User: A tryptophan on a loop stands out in this site on a putative pre-16S rRNA nuclease from Bacillota. The binder is a 71-residue minibinder.

Target: MQRIMSLDIGDKRIGIAVSDPLGITAQGLQTYTRTGDLDKDTQYIVELADKFRPVKLLFGMPRNMDGSYGFQSEKVRAFAEAVLKKWNGEHDYYDERLTTVAAERVLNQAELSWKKQRKVIDKVAASVILQDYLENVRNKEKSGGK

Starting binder: SLREFAKQVFEILLRFAIENGLLEEGDFDEKKDEASRLIESVSEEEAFQLIVKGLVAARRAYREREARRAQ

How do they meet?

Expert: Every structure and outcome here is a computed prediction, untested by experiment. The binder's first helix lies against target Trp114, Val106 and Ala110. Its third helix crosses target Val124 and Val128 and reaches the charged Asp132 and Glu135. Each trial alters the incumbent, the best binder so far.

User: Could Phe48 to Tyr with Arg59 to Asn cost the binder some of its predicted grip?

Expert: No, the predicted grip tightens greatly. Both sit in the third helix. Tyr48 stays against target Gly28, Val124 and Ser127, adding hydrogen bonds to Ser127 and the backbone of Lys123 and Val124. Position 59 gives up a salt bridge with target Asp132, while its new amide bonds to the backbone of Thr99 and Val101 through Ala103, where a loop enters a helix. This trial cannot separate the replacements, and both carry forward.

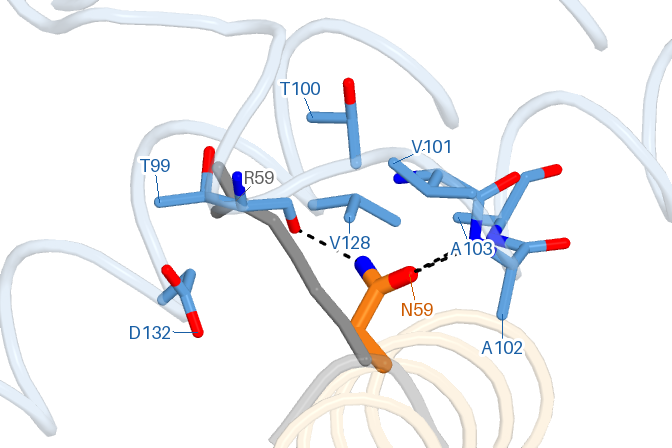
Arg59 to Asn near target Thr99 through Ala103 and Asp132, with the old side chain gray, the new one orange and target residues blue. Throughout, dashed lines are the polar contacts of just the one model drawn; only those that persist from model to model count as bonds in the text.

User: Is the effect on computed affinity of Ser1 to Asp, Phe16 to Ser, Leu55 to Phe and Arg63 to Asn positive, negative or null?

Expert: Negative, as modelled, so the incumbent stays. Ser16 loses the ring's contact with target Ala102, and Asn63 loses the salt bridge to Asp132. The bulkier Phe55 trades target Ala103 and Leu107 for Ala102 and Val124, while binder Asn59 sheds much of its backbone bonding. Any of these could contribute.

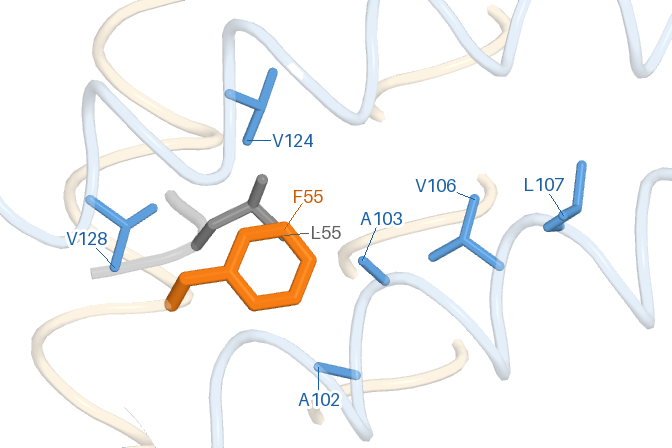
Leu55 to Phe among target Ala103, Val106, Leu107 and Val128.

User: Would Ser1 to Met, Phe5 to Ile, Asn59 to Ser and Arg60 to Glu be expected to raise or lower binding?

Expert: They are expected to lower it sharply, and no reliable complex emerges. In the incumbent, Phe5 rests against target Trp114, Val120 and Ile121, and Arg60 pairs with Asp132 and Glu135. Glutamate would face like charges there, though the ring and the Asn59 amide disappear too.

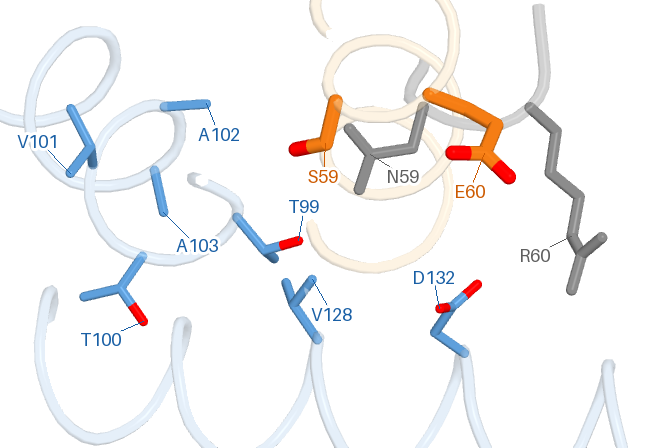
Asn59 to Ser and Arg60 to Glu near target Thr99 through Ala103 and Asp132.

User: Is Glu45 to Ser predicted to make this a weaker binder?

Expert: Yes, a much weaker one in the prediction. Glu45, in the third helix, only grazes target Gln27, and serine has no lasting partner. The binder shifts, and its Asn59 and Arg63 lose backbone hydrogen bonds. The small local contact doesn't explain so large an effect.

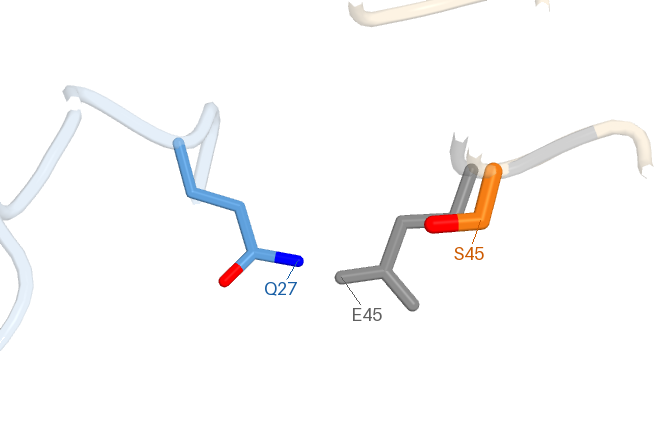
Glu45 to Ser beside target Gln27.

User: Is Leu55 to Ala predicted to strengthen or weaken binding?

Expert: Predicted to weaken it greatly, leaving no dependable pose. Binder Leu55 sits among target Ala103, Val106, Leu107 and Val128, bridging two helices. Alanine's methyl group presumably leaves this hydrophobic hollow unfilled, and this replacement alone is enough to do the damage.

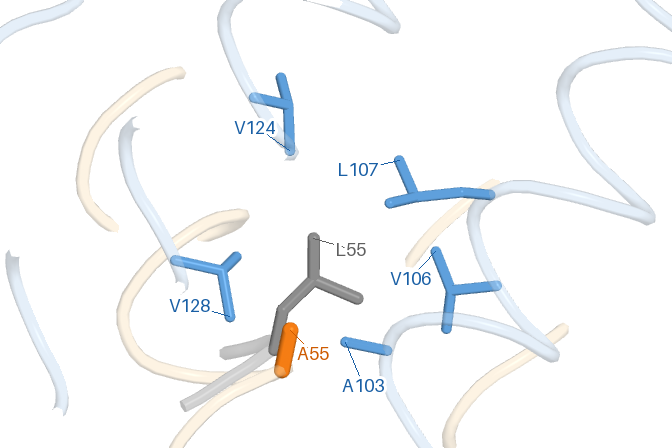
Leu55 to Ala among target Ala103, Val106, Leu107 and Val128.

User: Could Phe5 to Glu, Ala58 to Gly, Arg60 to Ala and Tyr62 to Arg loosen the modelled grip?

Expert: Yes, the predicted grip loosens drastically, and the placement becomes uncertain. Glu5 would bring charge to the nonpolar patch by target Trp114, Ala60 cannot form salt bridges, and Arg62 replaces the ring against target Val101. Glycine may also destabilize the third helix. The blame can't be divided.

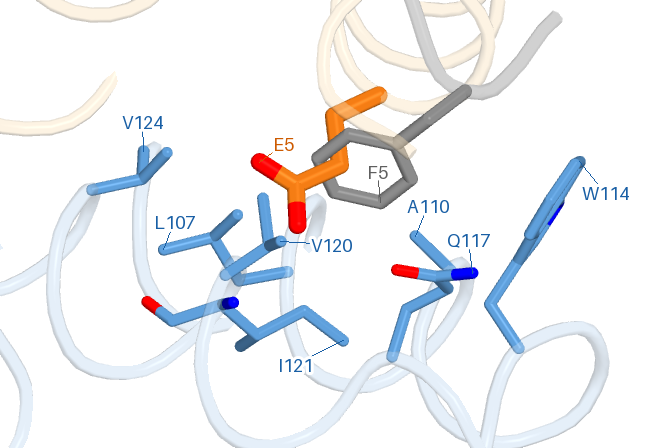
Phe5 to Glu, laid onto the earlier design's pose, near target Trp114, Val120 and Ile121.

User: Do Tyr48 to Phe and Asn59 to Gln have a positive, negative or null effect on predicted affinity?

Expert: About null, as computed, so the incumbent stands. Phe48 keeps the ring contacts without the hydrogen bonds, and Gln59 still bonds to the backbone of target Thr99. This variant differs from the starting binder only at position 59, which suggests that swapping arginine for a neutral amide supplies most of the first trial's gain.

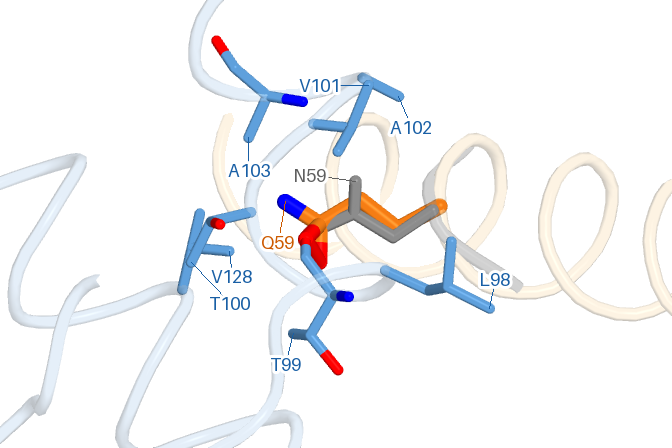
Asn59 to Gln beside target Thr99, Thr100 and Ala102.

User: Are Glu19 to Gln, Gln49 to Ala, Val52 to Tyr and Tyr62 to Ile expected to raise or lower binding?

Expert: The prediction is that they lower it a great deal, with no trustworthy arrangement to inspect. Ala49 cannot keep glutamine's hydrogen bond to the backbone of target Ala26. Val52 fits against target Ser127, Val128 and Gln131, where tyrosine may be too large, but no replacement is isolated.

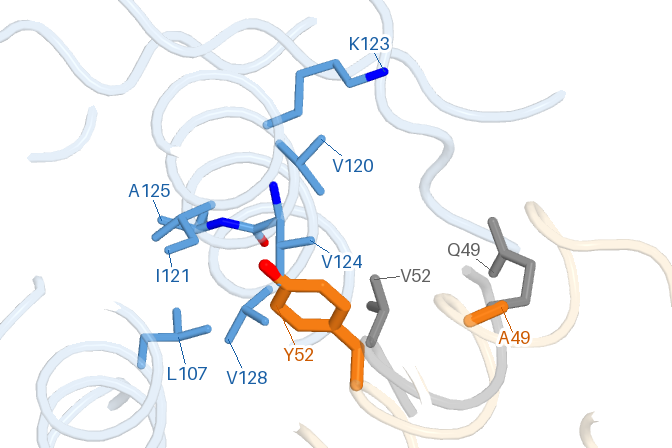
Val52 to Tyr and Gln49 to Ala, laid onto the earlier design's pose, near target Lys123, Val124 and Val128.

User: I wonder whether Asn59 to Pro is expected to make a weaker binder.

Expert: Yes, far weaker by prediction. Proline touches target Thr99 and Ala102 but has no amide side chain to bond with their backbone, and it may distort the binder's helix. Nearby, binder Tyr62 leaves target Val101, and binder Arg63 loses its salt bridge with Asp132.

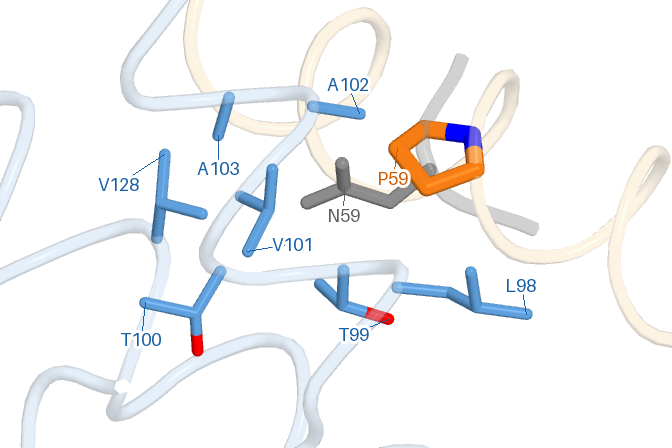
Asn59 to Pro beside target Thr99 through Ala103.

User: Do Ile51 to Phe, Val52 to Leu, Val56 to Arg and Asn59 to Tyr strengthen or weaken modelled binding?

Expert: They are predicted to weaken it severely, and no convincing complex forms. Ile51 normally meets target Val124, while both valines lie against Val128 and Gln131. Every replacement enlarges a side chain on this face of the third helix, so crowding is plausible, as is the loss of the amide at 59.

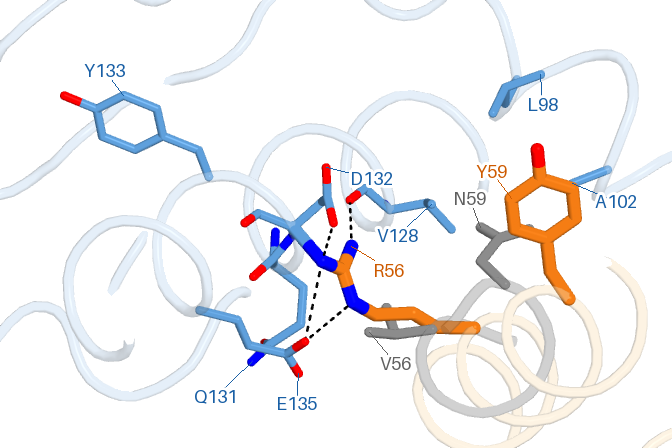
Asn59 to Tyr and Val56 to Arg near target Ala102, Val128, Gln131 and Asp132.

User: Could Gln49 to Ser, Leu55 to Phe, Tyr62 to Asn and Arg63 to Asn cost some predicted grip?

Expert: Yes, the modelled grip loosens greatly, and the pose is unresolved. Phe55 and Asn63 also appear in the second trial, where the loss is milder. Shortening Gln49 and removing the Tyr62 ring may add to it, by sacrificing contacts with target Ala26 and Val101.

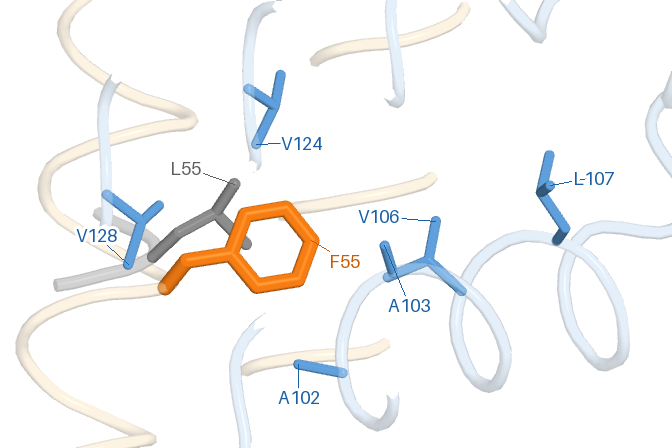
Leu55 to Phe near target Ala102, Val106, Val124 and Val128.

User: Is the effect of Gln8 to Leu, Glu19 to Asn, Arg60 to Tyr and Tyr62 to Ile positive, negative or null?

Expert: Negative for predicted affinity. Leu8, in the first helix, keeps target Trp114 and adds Ala110. However, Tyr60 loses arginine's links to target Asp132, Glu135 and Asn136, Ile62 leaves Val101, and Asn19 no longer brushes Arg105. These losses could mask a benefit at position 8.

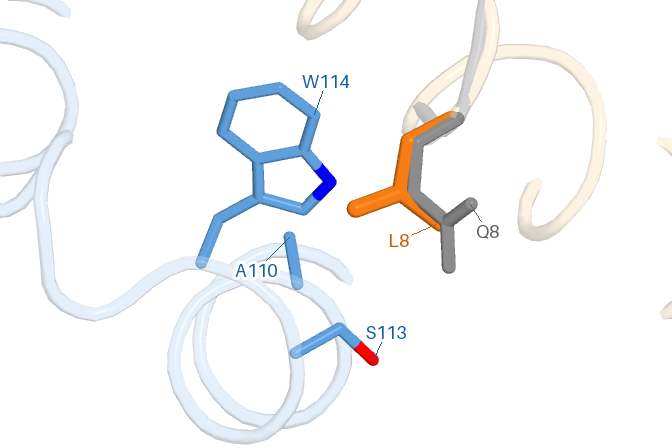
Gln8 to Leu beside target Ala110, Ser113 and Trp114.

User: Would Ser1 to Leu, Glu4 to Lys, Phe16 to Gln and Tyr48 to Gly be expected to raise or lower binding?

Expert: Lower it, as modelled. Leu1 gains contact with target Trp114, Gln117 and Val120, and Lys4 stays against Trp114. But Gln16 leaves target Ala102, and Gly48 vacates the surface around Gly28, Val124 and Ser127. The missing rings seem the likelier cause.

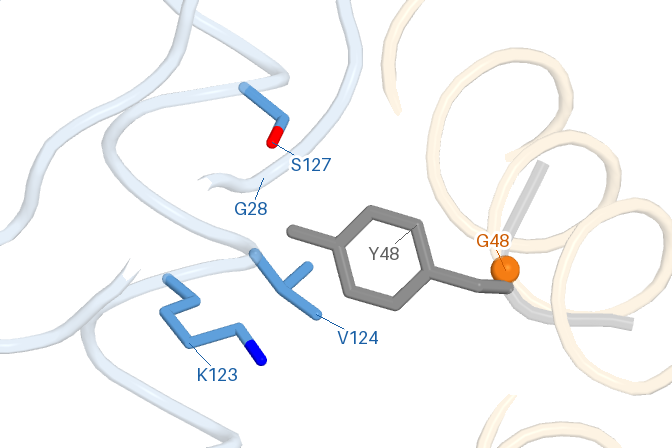
Tyr48 to Gly near target Gly28, Lys123, Val124 and Ser127.

User: Might Ile12 to Leu make this a weaker binder in the prediction?

Expert: No, it is predicted to be stronger, and it becomes the incumbent. Both side chains touch target Val106, Gln109 and Ala110, so the contacts don't explain the gain, which comes even as binder Arg63 loses a hydrogen bond to target Leu98. Leucine may fit better or favor the first helix more.

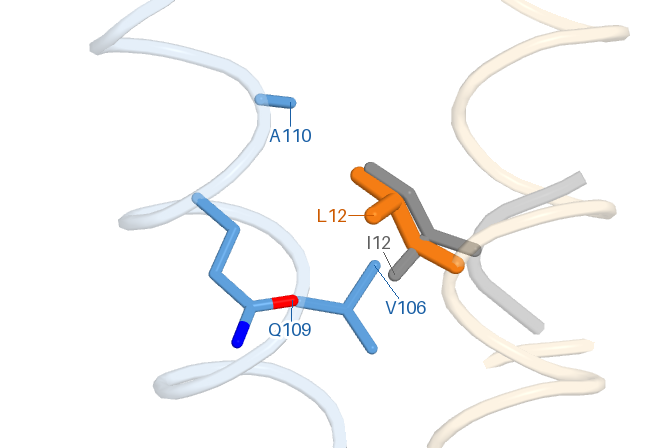
Ile12 to Leu against target Val106, Gln109 and Ala110.

User: Are Val52 to Gln, Leu55 to Val, Ala58 to Val and Tyr62 to Val predicted to strengthen or weaken binding?

Expert: Predicted to weaken it. Gln52 bonds to the backbone of target Ala26 but leaves Val128 and Gln131. The shorter Val55 no longer reaches target Val106 or Leu107, Val62 leaves Val101, and Val58 only skims Ala102. Binder Tyr48 also loses backbone hydrogen bonds. Poorer hydrophobic filling probably outweighs the new bond.

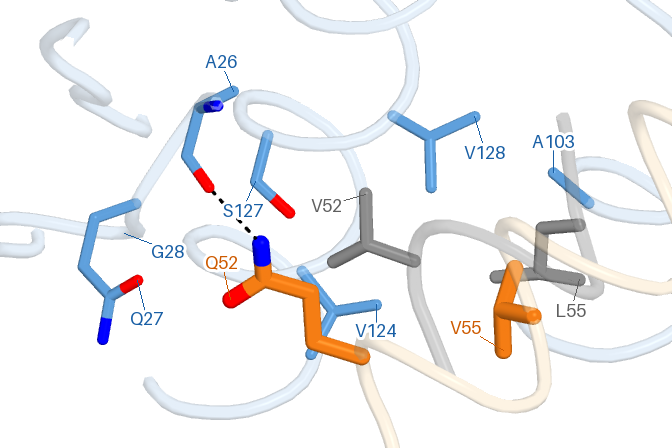
Leu55 to Val and Val52 to Gln near target Ala26, Ala103, Ser127 and Val128.

User: Could Leu12 to Thr cost the binder some of its computed grip?

Expert: Yes, the predicted grip loosens. Threonine keeps target Val106 and Gln109 but loses Ala110, and binder Asn59 drops its bond to target Val101. Being smaller and more polar than leucine or isoleucine, threonine probably covers this largely nonpolar surface less well.

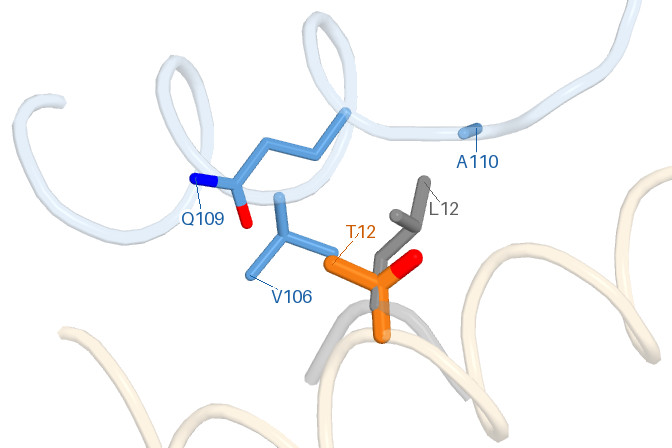
Leu12 to Thr beside target Val106, Gln109 and Ala110.

User: Is the effect on modelled affinity of Arg3 to Gln, Gln8 to Phe, Leu13 to Ile and Asp33 to Arg positive, negative or null?

Expert: Positive in the prediction, and all carry forward. Where Gln8 meets only target Trp114, Phe8 also covers Ala110 and Ser113. Ile13 keeps leucine's contact with target Val106, while positions 3 and 33 have no persistent target contact before or after. The broad ring is the likeliest contributor, though it is never tried alone.

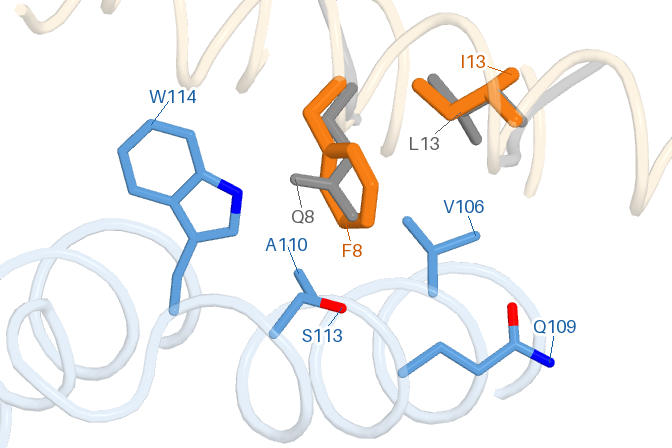
Gln8 to Phe and Leu13 to Ile near target Val106, Ala110, Ser113 and Trp114.

User: Which design comes out best overall?

Expert: This last incumbent, which has a confidently modelled interface and is predicted to bind far better than the start. It carries Gln3, Phe8, Leu12, Ile13, Arg33, Tyr48 and Asn59.

Final binder: SLQEFAKFVFELILRFAIENGLLEEGDFDEKKREASRLIESVSEEEAYQLIVKGLVAANRAYREREARRAQ

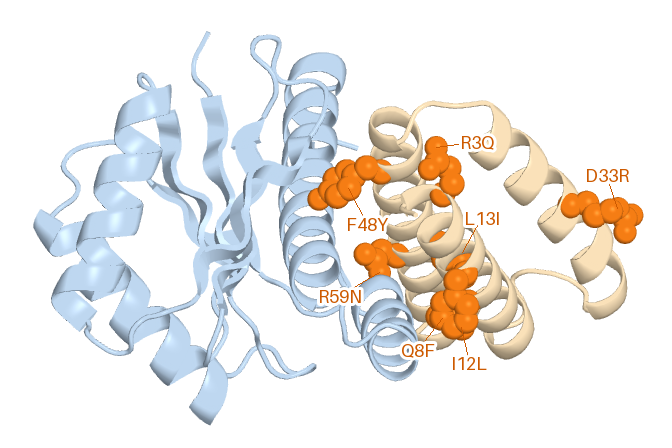
The final complex, with the target pale blue, the binder pale orange and side chains that differ from the start as orange spheres.

User: What does this target want from a binder?

Expert: The predictions most clearly favor leucine at binder position 55, filling the hollow between the target's helices, and a neutral amide at 59, bonding to the backbone around target Thr99. At 12 they prefer leucine to isoleucine or threonine. They also favor keeping Glu45, for unclear reasons.

Evidence from combined replacements is less direct. It favors binder rings at 5 and 8 around target Trp114, and at 16, 48 and 62, with phenylalanine or tyrosine both acceptable at 48. It supports compact hydrophobic residues at 51, 52 and 56, glutamine at 49, and arginines at 60 and 63 facing the acidic patch around target Asp132.

The predictions argue against shrinking Leu55 or placing proline at 59 and, more tentatively, against crowding the third helix's contact face or putting negative charge at 5 or 60.